# Designing a Minibinder for an ArsR-Family Regulator

A tryptophan, with its broad double ring, stands out on a mostly helical site lined with leucines and charged side chains. The site belongs to our target, an ArsR-family DNA-binding transcriptional regulator from the Terrabacteria group, or possibly one domain of it.

Target sequence: MAPDQVDVVFAALANPTRRELLGRLLTTNGQPVQQLAAHFSMTRPSVSEHLRVLRHAGLVTCEQVGRQRFYRLDHDALYPVQEWLRPYERFWRDRLRSMSELLDAETEDGPESCEDDDDTND

Starting binder, 67 residues in three helices: SQEEIEGIFVRLLQFFLFMELMANPGITERELKRIISRYKREIKGFSEEFREEQEDVFSLILRLVRR

Modelled complex:
């Protein structure tokens, strides 16, 4: 994949409205624009413009079914995102663990009432 | 698979959340709650495992900001 295509994909994903649109397309296996727009307070032309940005980035495809246009997530467009994020996943997970341990140490003088929990687990 | 793609979105969400926190180290609880509300909408309908994972992250960060 060309480096400028990764930039286009990330630019499209750097918008919370477009991420919400993609999430809905993922969990509903494609929707017409009217159904997608019903979930947002913005106008239908504004939803259509977001979908155009997503389509230009290769993140969605559009299919005419009868009188309706159906938009669907293109799963192949997300592989470069996954690869780019891989090193950050390890870094982020380690940071969360360190923060959780710090906070637990600050609150350990609170009550402990879980004495019967998991003591038989071997 | 759909579960694999949901995982990619969750990782992307965590990346953007991290970037927002780095860009605003003085973030208030009110600002953080607004951001969290937006991210919850982005994963509405995902599997329970991914939603619970994200709730744990949100709770941790809220505790840090409340200090």
């Amino acid at each position: 994949m060309a480096p400028d295509q990764v930039d286009v994909v990330f630019a499209a994903l750097a918008n919370p409205t477009r991420r919400e649109l993609l999430g809905r397309l993922l969990t509903t296996n494609g929707q017409p624009v009217q159904q997608l727009a019903a979930h947002f307070s913005m106008t239908r032309p504004s939803v259509s413009e977001h979908l155009r940005v997503l389509r230009h980035a290769g993140l969605v495809t559009c299919e005419q079914v009868g009188r309706q246009r159906f938009y669907r997530l293109d799963h192949d467009a997300l592989y470069p995102v996954q690869e780019w994020l891989r090193p950050y996943e390890r870094f982020w997970r380690d940071r969360l663990r360190s923060m959780s341990e710090l906070l637990d140490a600050e609150t350990e003088d609170g009550p402990e009432s879980c004495e019967d929990d998991d003591d038989t687990n071997d | 698979s759909q579960e694999e793609i949901e995982g990619i979105f969750v990782r992307l969400l965590q990346f953007f959340l991290f970037m927002e926190l780095m860009a605003n180290p003085g973030i208030t609880e009110r600002e953080l709650k607004r951001i969290i509300s937006r991210y919850k909408r982005e994963i509405k309908g995902f599997s329970e495992e991914f939603r619970e994972e994200q709730e744990d992250v949100f709770s941790l960060i809220l505790r840090l900001v409340r200090r």

Every structure and every verdict on binding here comes from computation, not from experiment. Each candidate alters the incumbent, the best design so far, and its changes carry forward only if it takes over.

## F9M+F16I+R38L+G45E

Q: The binder's Phe9 rests against target Leu22, Leu26 and Leu78, and its Phe16 against target Leu13, Ala14 and Arg19. Its Arg38 meets target Pro16, and its Gly45 grazes target Thr27. What does F9M+F16I+R38L+G45E do?

A: The modelled interface deteriorates sharply, and the binder can no longer be placed reliably. Losing both rings from helix 1 may be responsible, but no change is isolated.

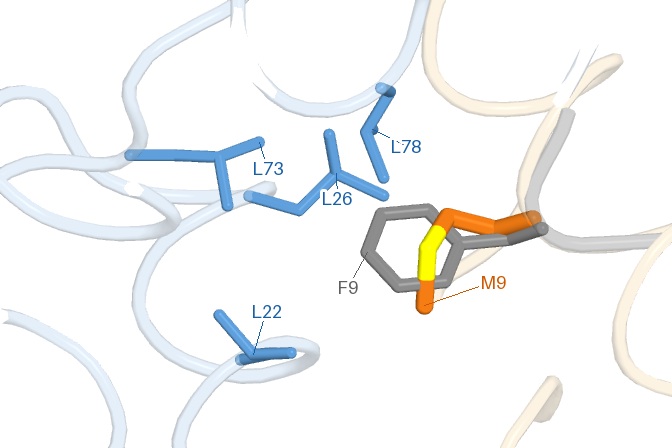
F9M beside target Leu22, Leu26 and Leu78, with the old side chain gray, the new one orange and target residues blue. Throughout, dashed lines are the polar contacts of just the one model drawn; the description keeps to bonds found in a majority of the models.

## E4R+E6P+Q14F+F18L

Q: Along binder helix 1, Glu4 brushes target Tyr79, Glu6 meets target Leu26, and Gln14 and Phe18 share target Trp92, with Phe18 also reaching target Phe91. How does E4R+E6P+Q14F+F18L fare?

A: Predicted affinity decreases greatly, and no dependable arrangement emerges. Proline, which interrupts helical hydrogen bonding, is one suspect.

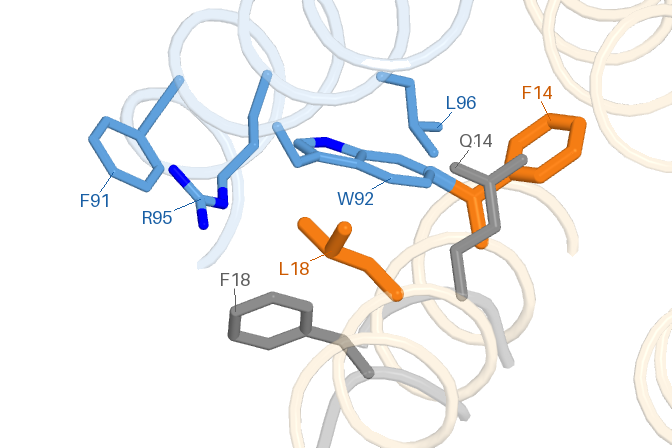
F18L and Q14F near target Phe91 and Trp92.

## Q2R+I5L

Q: Early in helix 1, binder Gln2 hydrogen-bonds to the backbone of target Leu26, while binder Ile5 sits among target Leu26, His75 and Leu78. What follows from Q2R+I5L?

A: The modelled interface improves, making this the incumbent. Binder Arg2 bonds to the backbone of target Thr27, and binder Leu5 adds target Tyr79 to its neighbours. Leucine may fit this patch better, though either change could be responsible.

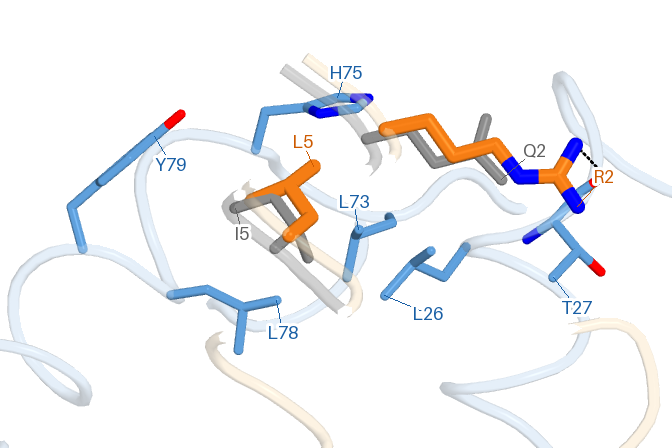
I5L and Q2R with target Leu26, Thr27, His75, Leu78 and Tyr79.

## L5G

Q: Binder Leu5 now touches target Leu26, His75, Leu78 and Tyr79. What happens with L5G?

A: The modelled interaction gets weaker. Glycine only skims target Leu26 and Leu78, and some distant packing disappears too. The patch probably needs filling, and glycine may also loosen the helix.

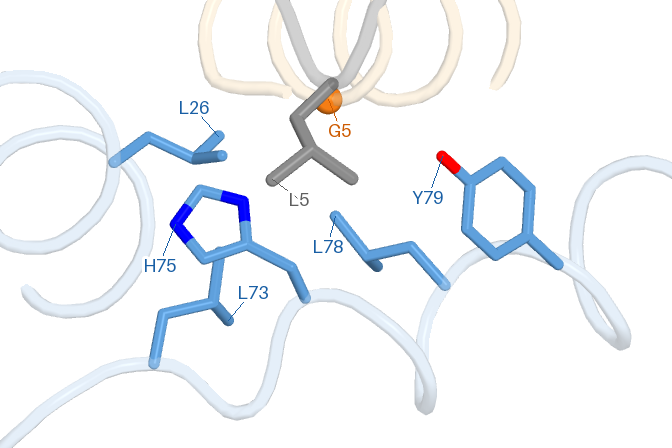
L5G among target Leu26, His75, Leu78 and Tyr79.

## R2Q+K40R+E42Q+I61Y

Q: Binder Arg2 bonds to target Thr27. On binder helix 2, Lys40 has no steady partner and Glu42 forms a salt bridge with target Arg19; on helix 3, Ile61 grazes target Trp92. Where does R2Q+K40R+E42Q+I61Y lead?

A: Predicted affinity increases, and the candidate takes over. Binder Gln2 returns to target Leu26, binder Gln42 hydrogen-bonds to target Arg19, and binder Tyr61 lies against target Leu96, while Arg40 stays unengaged. Elsewhere, binder Leu13 reaches target Arg19 and binder Gln14 bonds to target Arg93. Together these may outweigh the lost salt bridge.

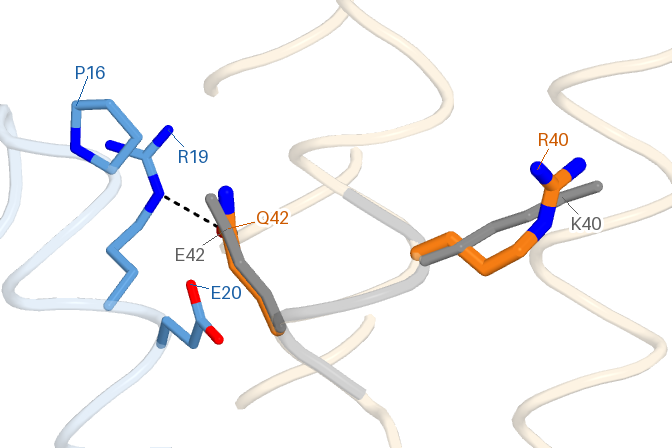
E42Q and K40R with target Pro16, Arg19 and Glu20.

## E4R+F16M+R34E+K44E

Q: The binder's Glu4 hydrogen-bonds to target Tyr79, and its Phe16 covers target Leu13, Ala14 and Arg19. Its Arg34 has no lasting contact, and its loop residue Lys44 lies near the likewise positive target Arg24. What about E4R+F16M+R34E+K44E?

A: The modelled interaction gets much weaker, although binder Glu44 forms a salt bridge with Arg24. Binder Arg4 touches Tyr79 without the hydrogen bond, and binder Met16 keeps only Arg19. The new charge pair apparently cannot repay the losses.

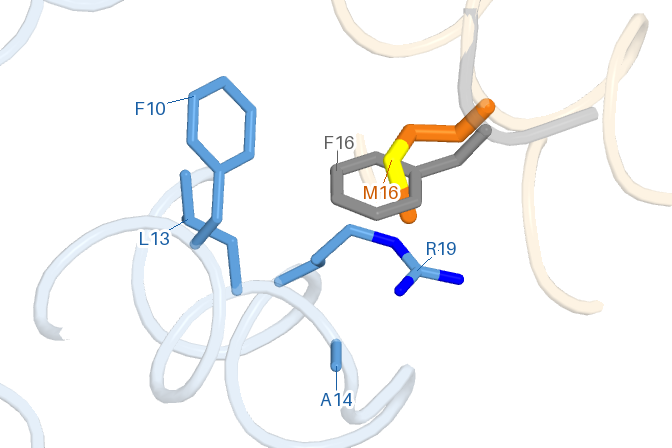
F16M near target Leu13, Ala14 and Arg19.

## I8Q+L13V+F16L+R63A

Q: Binder Ile8 contacts target Leu78, Tyr79 and Gln82, and binder Leu13 and Phe16 both lean on target Arg19. On helix 3, binder Arg63 bonds to target Leu103's backbone and pairs with target Asp104. What comes of I8Q+L13V+F16L+R63A?

A: Predicted affinity decreases steeply. Binder Val13 loses steady contact, while Gln8, Leu16 and Ala63 keep only target Leu78, Arg19 and Leu103, respectively. Thinner packing and lost polar bonds probably both contribute.

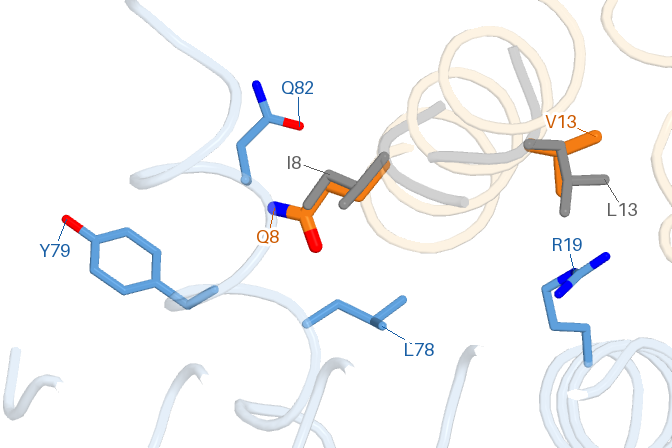
I8Q and L13V with target Arg19, Leu78, Tyr79 and Gln82.

## F15E+Y39D+R41Y+Q42W

Q: Binder Phe15 nestles against target Leu85 and Trp92. On binder helix 2, Tyr39 and Gln42 hydrogen-bond to target Arg19, and Arg41 pairs with target Glu20. How does F15E+Y39D+R41Y+Q42W compare?

A: The modelled interface deteriorates severely, leaving the binder's placement uncertain. A charge in an oily patch, together with disturbed polar pairing, could explain it.

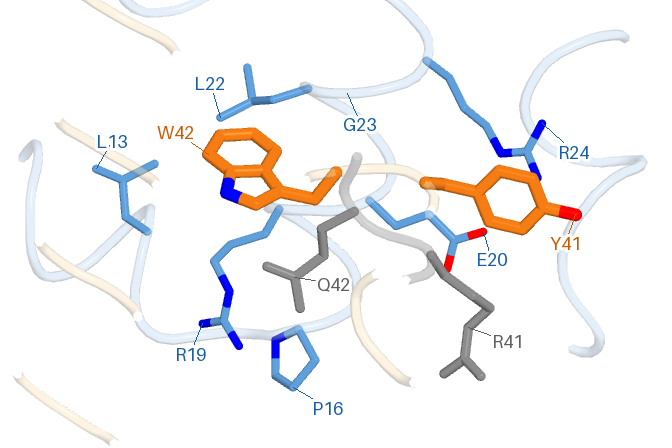
Q42W and R41Y near target Arg19, Glu20 and Gly23.

## L12F+R63M

Q: Midway along helix 1, binder Leu12 touches target Leu13 and Leu85, while binder Arg63 holds target Leu103 and Asp104. What does L12F+R63M bring?

A: A large decrease in predicted affinity. Binder Phe12 adds target Val81, but binder Met63 meets Leu103 with neither the hydrogen bond nor the Asp104 salt bridge. Those losses, or crowding by the ring, may be the cost.

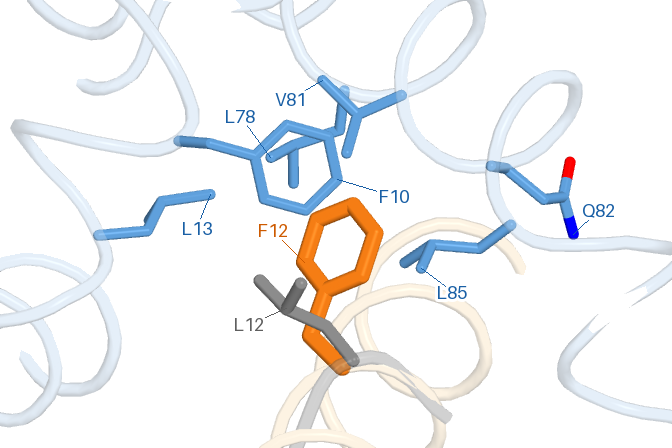
L12F among target Leu13, Val81 and Leu85.

## L5F+Q42T+G45T+R67H

Q: The binder's Leu5 fills the patch by target Tyr79, its Gln42 bonds to target Arg19, its Gly45 skims target Thr27, and its terminal Arg67 pairs with target Glu106. What results from L5F+Q42T+G45T+R67H?

A: The modelled interaction gets far weaker. Binder Phe5 trades Tyr79 for target Leu73, and binder Thr42 scarcely reaches Arg19. Binder Thr45 settles on Thr27, and binder His67 offers Glu106 only a hydrogen bond. Diminished polar contacts may matter, but the causes are entangled.

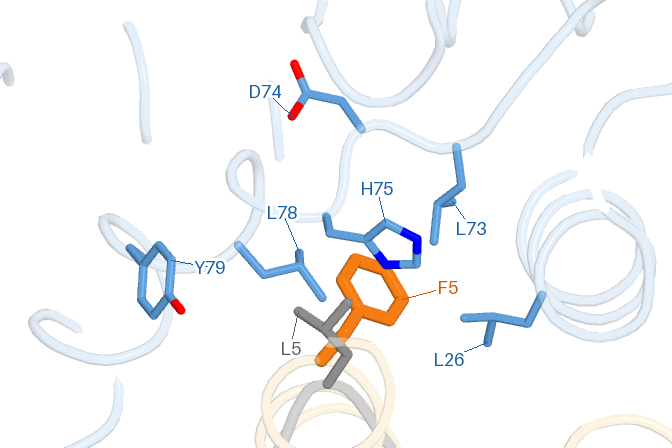
L5F with target Leu26, Leu73, His75, Leu78 and Tyr79.

## E53Y

Q: Binder Glu53, on helix 3, forms a salt bridge with target Arg93. What is the effect of E53Y?

A: The modelled interface deteriorates markedly. Tyrosine finds no steady partner, and binder Gln14 also loses its bond to Arg93. The acid may help position that arginine.

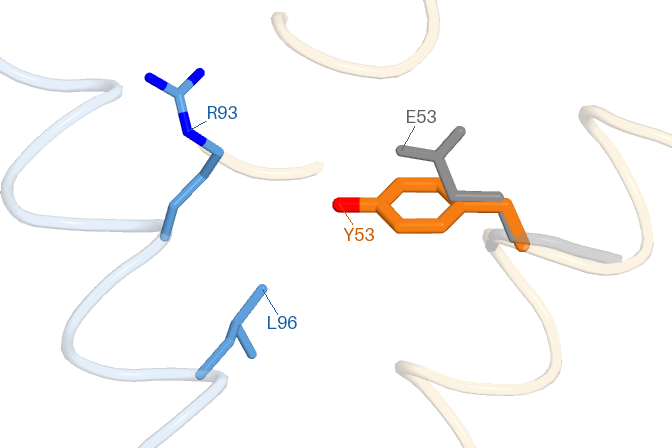
E53Y near target Arg93 and Leu96.

## S1Y+L13Q+F16W+L60I

Q: Binder Ser1 brushes target Tyr79, binder Leu13 and Phe16 adjoin target Arg19, and binder Leu60 lies on target Leu96, Met99 and Ser100. How does S1Y+L13Q+F16W+L60I turn out?

A: Predicted affinity decreases substantially. On the binder, Trp16 keeps the old ring's partners and Tyr1 grazes target His75, but Gln13 disengages, Ile60 loses Met99, and Gln42 stops bonding to Arg19. Disruption around that arginine is one plausible cause.

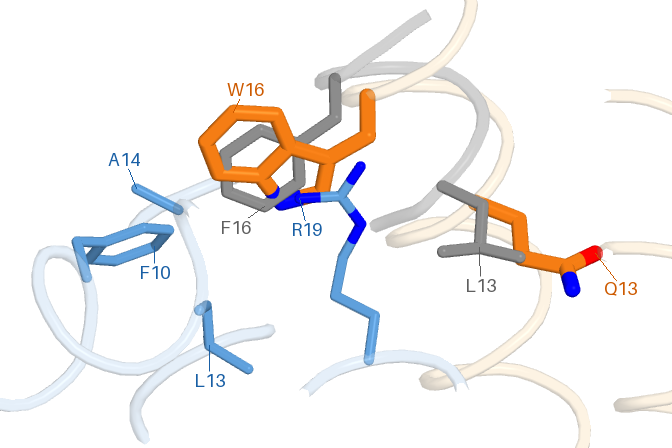
F16W and L13Q beside target Leu13, Ala14 and Arg19.

## F50A

Q: Binder Phe50, on helix 3, makes no lasting contact with the target. What does F50A do?

A: The modelled interaction gets stronger, giving a new incumbent. Alanine has no steady partner either, so the contacts do not explain the gain.

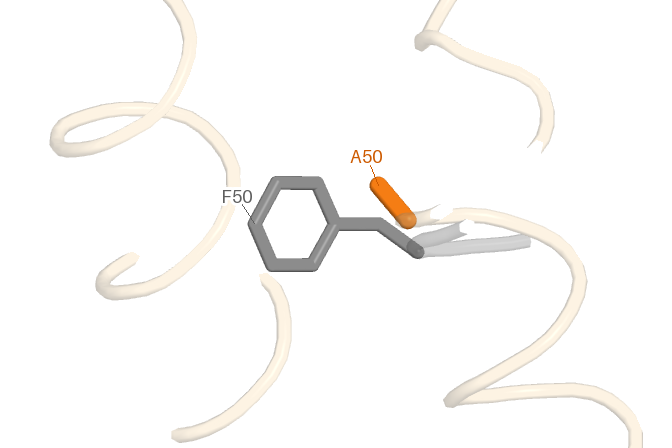
F50A, with no target residue close enough to draw.

## Q14Y

Q: Binder Gln14 hydrogen-bonds to target Arg93. What happens with Q14Y?

A: Predicted affinity decreases. Tyrosine leans on target Trp92 instead, which suggests that ring packing here is worth less than the polar link.

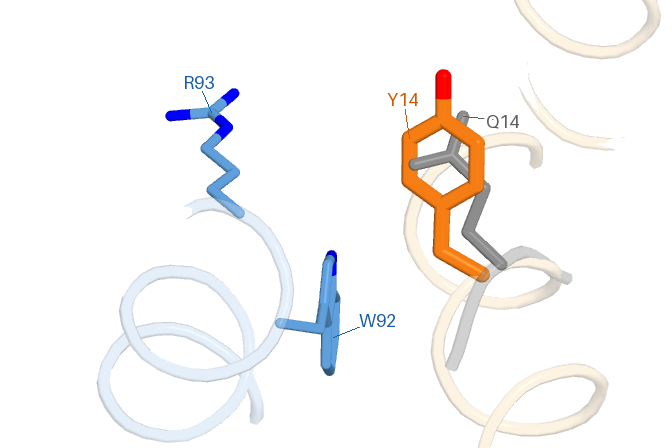
Q14Y beside target Trp92 and Arg93.

## F15V

Q: Next door, binder Phe15 spans target Leu85 and Trp92. How does F15V fare?

A: The modelled interface deteriorates. Valine hardly reaches Leu85, and binder Val57 and Tyr61 lose target Leu96. The short side chain probably leaves this hydrophobic space underfilled.

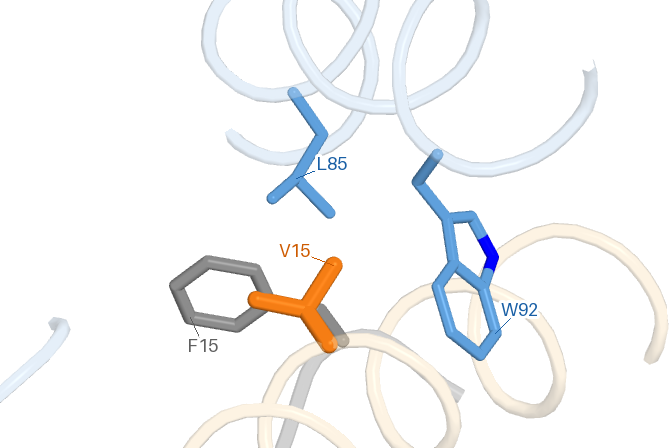
F15V with target Leu85 and Trp92.

## Q14V+R63V

Q: Binder Gln14 bonds to target Arg93, and binder Arg63 to target Leu103 and Asp104. What follows from Q14V+R63V?

A: The modelled interaction gets much weaker. Binder Val14 meets target Trp92, binder Val63 only brushes Leu103, and binder Phe15 loses Trp92. Valine's side chain cannot make polar bonds, a loss that likely outweighs new contacts by binder Arg11 and Leu12.

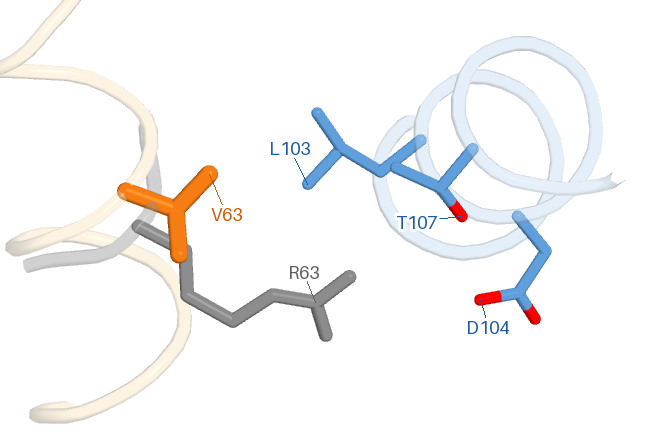
R63V near target Leu103, Asp104 and Thr107.

## I5L+K40R+E42Q+F50A+I61Y

The best design overall carries these changes from the start. Its interface is confidently modelled, and its predicted affinity is far higher.

Final sequence: SQEELEGIFVRLLQFFLFMELMANPGITERELKRIISRYRRQIKGFSEEAREEQEDVFSLYLRLVRR

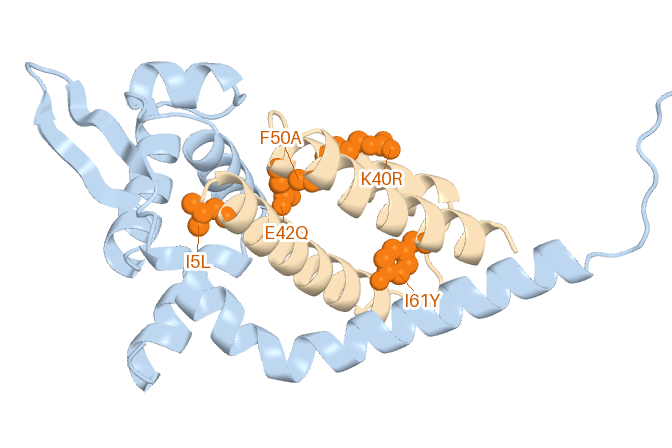
The whole final complex, with the target pale blue, the binder pale orange and side chains that differ from the start as orange spheres.

The predictions favor a hydrophobic face on binder helix 1: leucine at 5, aliphatic side chains at 8 and 12, and phenylalanines at 9, 15, 16 and 18. Single changes support Leu5 and Phe15; the rest is inferred from contacts and grouped changes. On helix 3, binder Leu60 and Tyr61 extend the packing over target Leu96, and alanine is preferred to phenylalanine at 50.

Around that face, they favor polar partners for the target's charges: binder Tyr39 and Gln42 for target Arg19, binder Arg41 for target Glu20, binder Gln14 for target Arg93, and binder Arg63 and Arg67 for target Asp104 and Glu106. Binder Glu53 also looks worth keeping, although its salt bridge is not seen in the final model. They disfavor shrinking the side chains at 5 and 15, and trading polar partners for aromatic or oily ones.